# A nanobody against holo-[acyl-carrier-protein] synthase

Let's begin with the surface our nanobody covers on holo-[acyl-carrier-protein] synthase from Clostridium acetobutylicum. It spans helices, strands and a glycine-rich loop, mixing hydrophobic side chains with charged ones.

Here is the target: MIKGVGVDIIEINRVKNAIDRNYKFIEKLFSRREIAYIKAEKTKAQYIAGRFSAKEAVSKALGTGFRGFSFKNIEIHKDDLGKPIVVLNGGARAIAEGYGKYQVQLSISHDREKAIAYAVLEVF

And the starting nanobody: QVQLVESGGGSVQAGGSLRLSCAASGYTVLDRNNGWFRQAPGKEREGVAALLSPLLRTYYADSVKGRFTVSLDNAKNTVYLQMNSLKPEDTALYYCAATDASVMGLLNPGSYDYWGQGTQVTVSA

Every structure and every gain, loss or tie here is a computational estimate, with nothing measured. Nanobody numbering is sequential. Each variant is built on the best design so far and compared with it.

## D100W and M104Y

In the binder's CDR3, D100 forms a salt bridge with target K28, and M104 hydrogen-bonds backbone to backbone with target G68 and F69. The variant comes out far behind in the prediction, with no reliable pose. Lost charge or added bulk could be responsible.

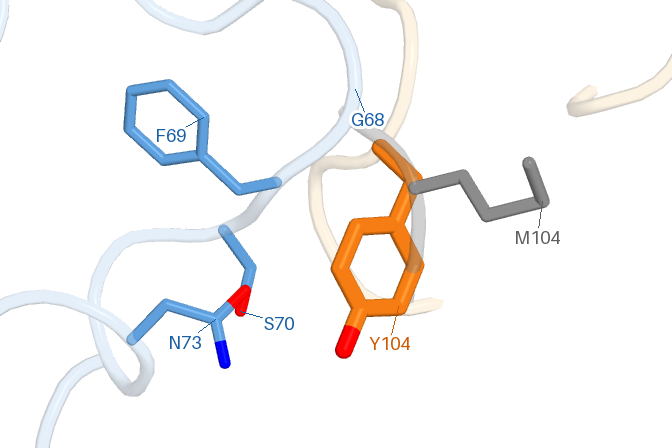
M104Y near target G68, F69 and S70, with the old side chain gray, the new one orange and target residues blue. In every panel, a dashed line is a polar contact in that particular model; some don't hold up in repeat predictions, and the text doesn't count them.

## Y59E and S102H

Binder Y59, in CDR2, hydrogen-bonds to target E56, while S102 grazes target S70. We expect a much weaker binder. The pose shifts: H102 reaches target K28, L29 and F71, but E59 has no steady partner and the D100 salt bridge disappears. Target E56 may repel the new glutamate.

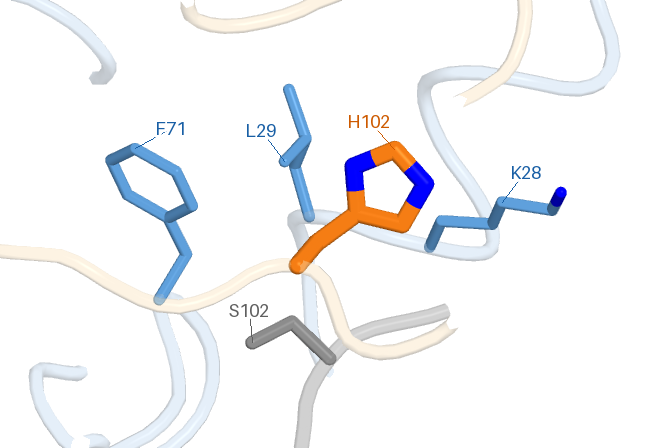
S102H with target K28, L29 and F71.

## M104A

This swap trims the methionine whose backbone meets target G68 and F69. The prediction is a tie. Alanine still rests against F69, suggesting that the long side chain is dispensable here.

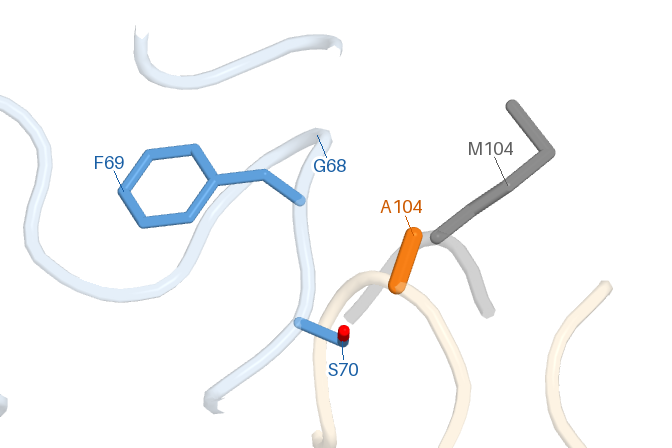
M104A with target G68, F69 and S70.

## L30A, D31Q and Y59R

In CDR1, L30 leans on target R21 and D31 pairs with its charge; Y59 bonds to target E56. This variant falls far behind in the prediction and finds no dependable placement. Arginine might seem suited to E56, but we cannot separate its effect from the CDR1 swaps.

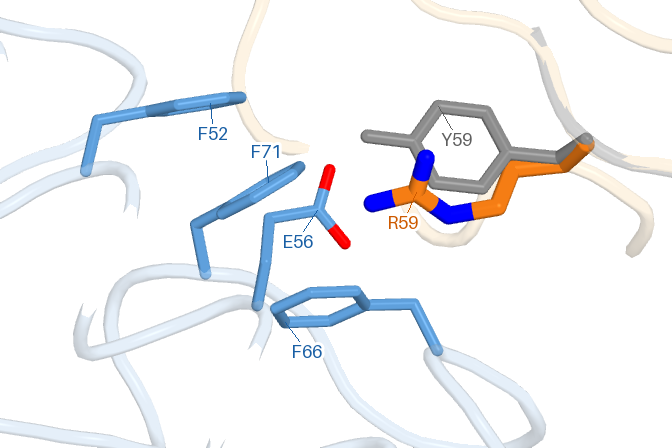
Y59R near target F52 and E56, with the variant laid onto the earlier pose.

## Y59V and M104I

Branched hydrophobic residues replace the binder's partners for target E56 and for the G68 and F69 backbone. A weaker binder is expected. I104 nestles against target S59, F69 and F71, but V59 loses steady contact and D100 releases target K28. Those polar losses may outweigh the packing.

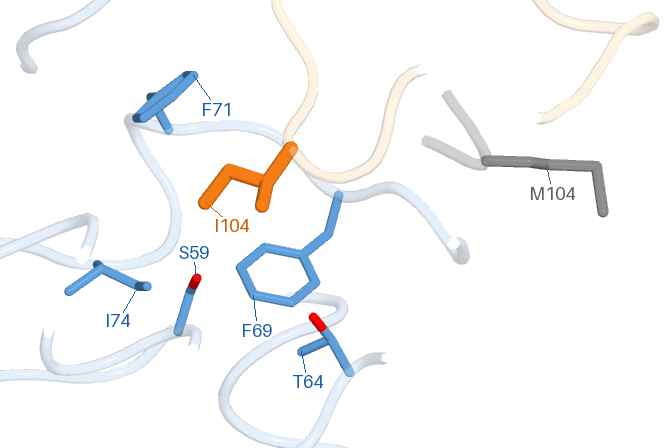
M104I with target S59, F69 and F71, the old binder laid onto the new pose.

## L30E, L52I and M104D

Binder L30 touches target R21, L52 sits among target L29, F52 and F71, and M104 binds the loop backbone. The trio comes out behind in the prediction. E30 gains a salt bridge to R21, yet I52 and D104 only skim the target, so looser contact around its phenylalanines is a plausible cost.

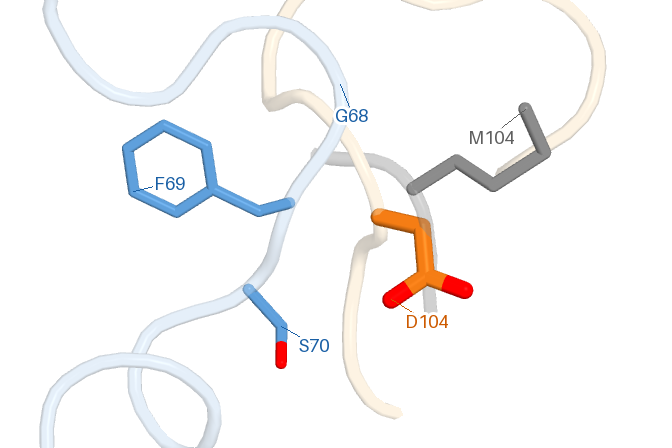
M104D with target G68, F69 and S70.

## R57I and D100G

Binder R57 pairs with target D8 and lies against target F52, though close to the like charge of K60; D100 pairs with target K28. The result is expected to be a far weaker binder, and its pose is uncertain. Removing both salt bridges probably costs more than relieving any repulsion gains.

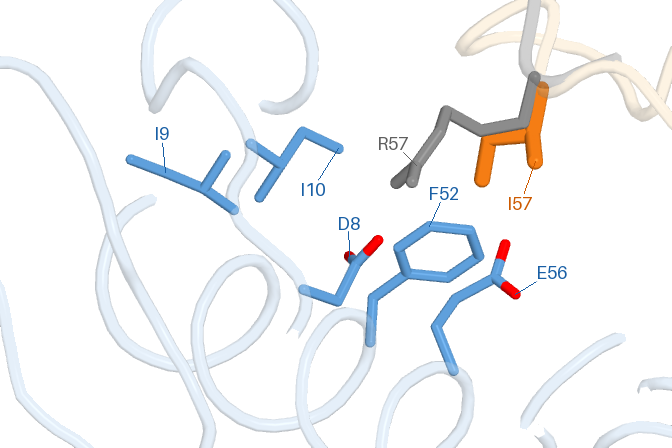
R57I near target D8, F52 and E56, with the variant laid onto the earlier pose.

## L52F

Next we enlarge the binder leucine that meets target L29, F52 and F71. The variant comes out ahead in the prediction and becomes the best design so far. The ring keeps those partners, perhaps filling the space more fully. Elsewhere, binder P54 gains a backbone bond to target R21, while the D31 salt bridge and L55's bond to target R14 go.

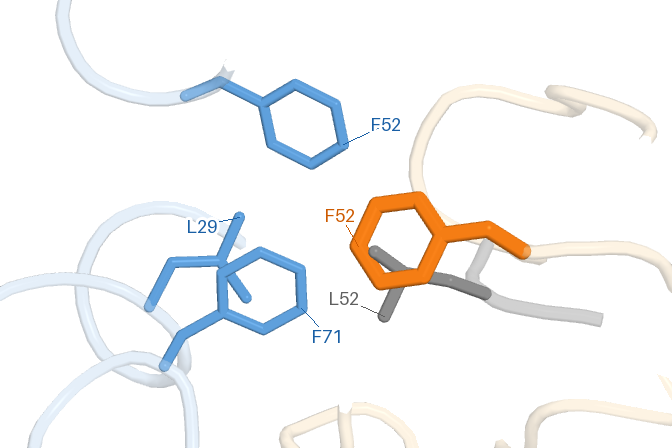
L52F with target L29, F52 and F71.

## G105F and S111N

In CDR3, G105 has no steady partner, and S111 brushes target F66 and R67. We expect a stronger binder, and both swaps carry forward. F105 lies against target S59, T64, F66 and F69, while N111 hydrogen-bonds to the backbone of F66 and G68. Both burial and hydrogen bonding could help on this loop.

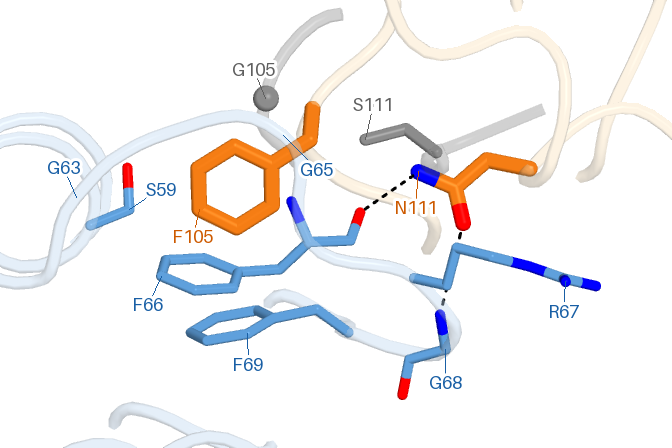
G105F and S111N with target S59, F66, R67, G68 and F69.

## F52A, S102D and F105H

Binder F52 meets target L29, F52 and F71; S102 touches K28 and bonds to F71's backbone; F105 covers the target loop. In the prediction, this variant comes out behind. D102 keeps the backbone bond and H105 adds hydrogen bonds, but A52 loses contact, probably leaving hydrophobic space unfilled.

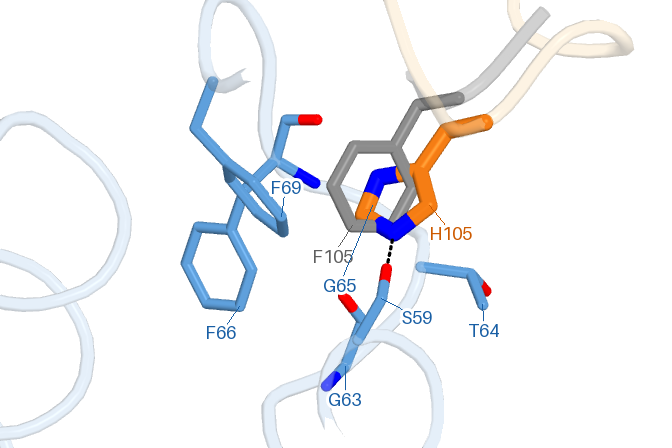
F105H with target S59, G63, T64, F66 and F69.

## L30A, L55Y and N111T

Binder L30 touches target R21, L55 fits against V15, F25 and F52, and N111 bonds to the loop backbone. A much weaker binder is expected, with no trustworthy pose. Tyrosine may crowd the leucine's site, although either other swap could contribute.

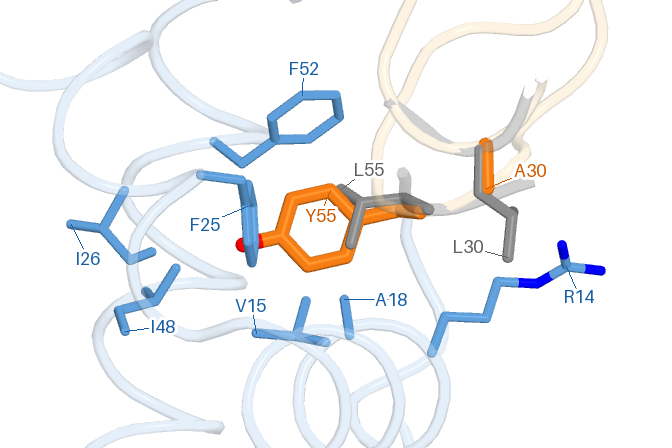
L55Y and L30A near target R14, V15, F25 and F52, with the variant laid onto the earlier pose.

## A101P

Binder A101 makes only glancing contact with target K28, L29 and F71. The prediction stays about level, so alanine remains. Proline settles against K28, apparently adding little.

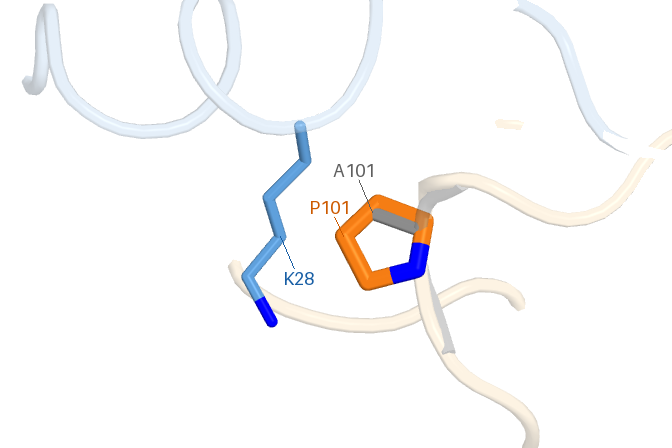
A101P with target K28.

## F52L, A101P and N108E

Here binder F52, among target L29, F52 and F71, reverts to leucine, and proline again replaces A101 near K28. N108, which bonds to the backbone of target G65 and F66, becomes glutamate. The combination comes out ahead in the prediction and is now the best design so far.

L52 keeps target F52 and F71, P101 meets K28, and E108 rests on G65. Binder P54 and L55 take up target L29, while the D100 salt bridge is lost. This repacking may help, but we cannot credit any single swap.

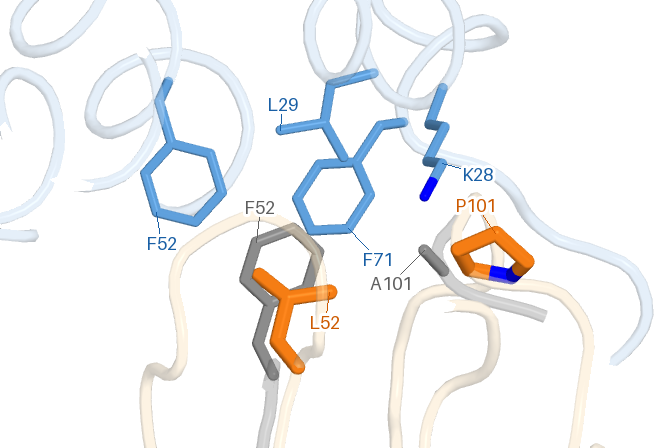
F52L and A101P with target K28, L29, F52 and F71.

## F105R

The binder's ring currently contacts target S59, F66 and F69. With arginine, predicted binding is about the same, so phenylalanine stays. R105 still lies against F69 and hydrogen-bonds to S59 and the G63 backbone, perhaps trading burial for polar contacts.

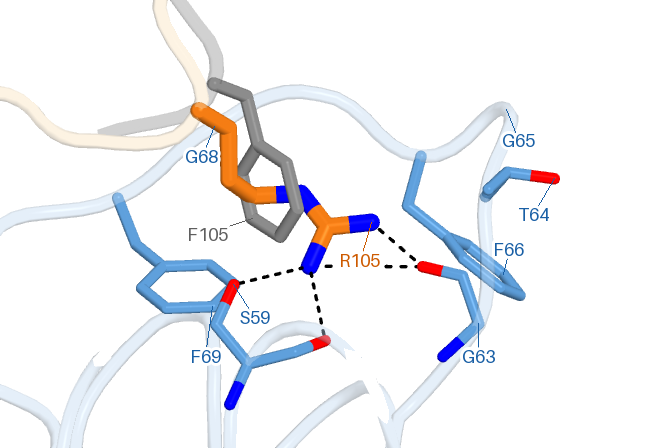
F105R with target S59, G63, G68 and F69.

## L55S and Y59H

Binder L55 is surrounded by target R14, V15, F25, L29 and F52, and Y59 bonds to E56. The pair comes out far behind in the prediction. The nanobody sits differently, with S55 detached and H59 over at target D20 and Y23. The old residues probably helped anchor the pose.

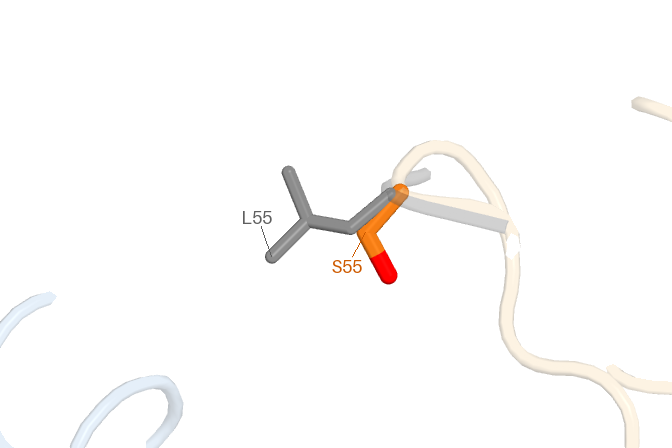
L55S, with the old binder laid onto the new pose and no target residue close enough to draw.

## L55I

This time the same leucine becomes its isomer. We expect a weaker binder. I55 keeps target R14, F25 and F52 but loses V15 and L29, suggesting that shape matters here as well as hydrophobicity.

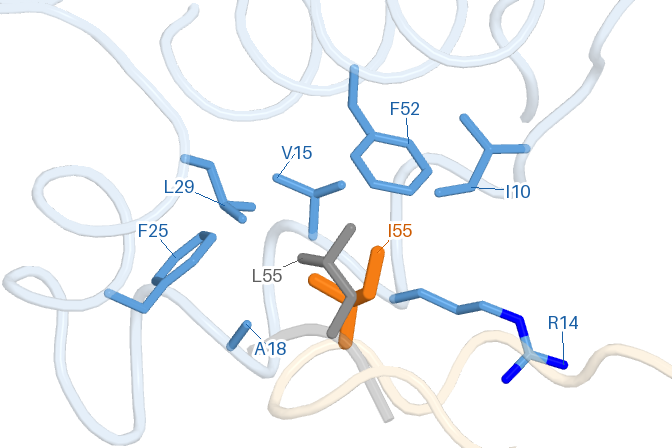
L55I with target R14, V15, F25, L29 and F52.

## V103A

Binder V103 only skims target F69, S70 and F71. The prediction shows little change, and valine stays. Alanine skims the same residues, so this side chain probably contributes little.

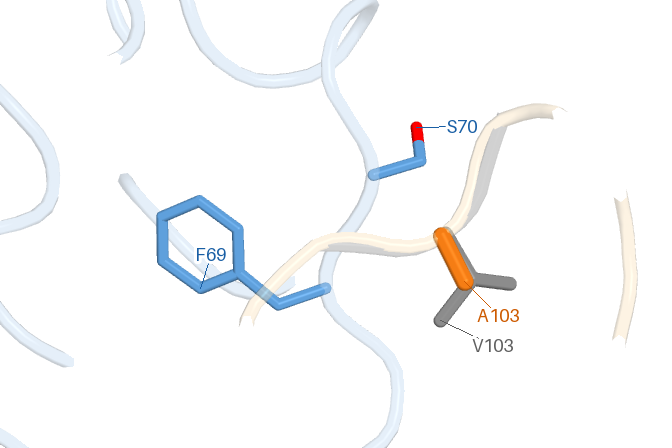
V103A with target F69 and S70.

## L56Y, P101F and F105M

Binder L56 touches target R21 and bonds through its backbone to R14; P101 meets K28; F105 covers the loop. The variant comes out behind in the prediction. F101 adds target F25 and L29, but Y56 hardly reaches R14, M105 loses S59, and binder P54 and L55 lose L29. The larger ring at 101 may displace CDR2.

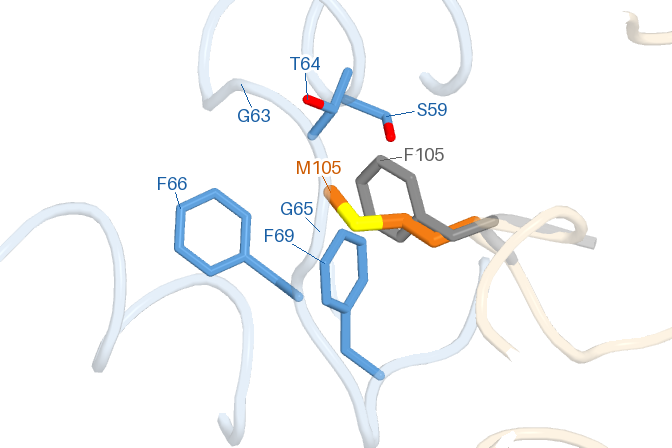
F105M with target S59, F66 and F69.

## What this target wants

The best design overall comes from the F52L, A101P and N108E variant. It differs from the start by A101P, G105F, N108E and S111N, and is expected to be a far stronger binder, with a confidently modelled interface.

Its sequence is: QVQLVESGGGSVQAGGSLRLSCAASGYTVLDRNNGWFRQAPGKEREGVAALLSPLLRTYYADSVKGRFTVSLDNAKNTVYLQMNSLKPEDTALYYCAATDPSVMFLLEPGNYDYWGQGTQVTVSA

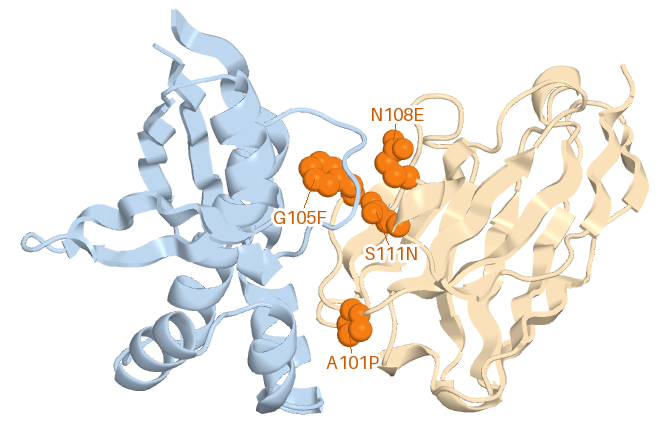
The final complex, with the target pale blue, the binder pale orange and side chains that differ from the start as orange spheres.

The predictions favor a hydrophobic CDR2 against target V15, F25, L29, F52 and F71: leucine at binder 55, and leucine or phenylalanine at 52. Beside them, binder P54 and L56 hold target R21 and R14, R57 pairs with D8 and E56, and Y59 hydrogen-bonds to E56. Every variant replacing R57 or Y59 falls behind, though always with other swaps present.

In CDR3, they favor backbone bonds from binder 102 and 104 to target F71 and F69. Along the glycine-rich loop, they favor phenylalanine or arginine at binder 105, accompanied by asparagine at 111. Alanine appears tolerable at 103 and, in the starting design, at 104.

The clearest swap to avoid is isoleucine at binder 55. The combined variants also caution against serine or tyrosine there, alanine at 52, and stripping away the polar partners of target D8 and E56.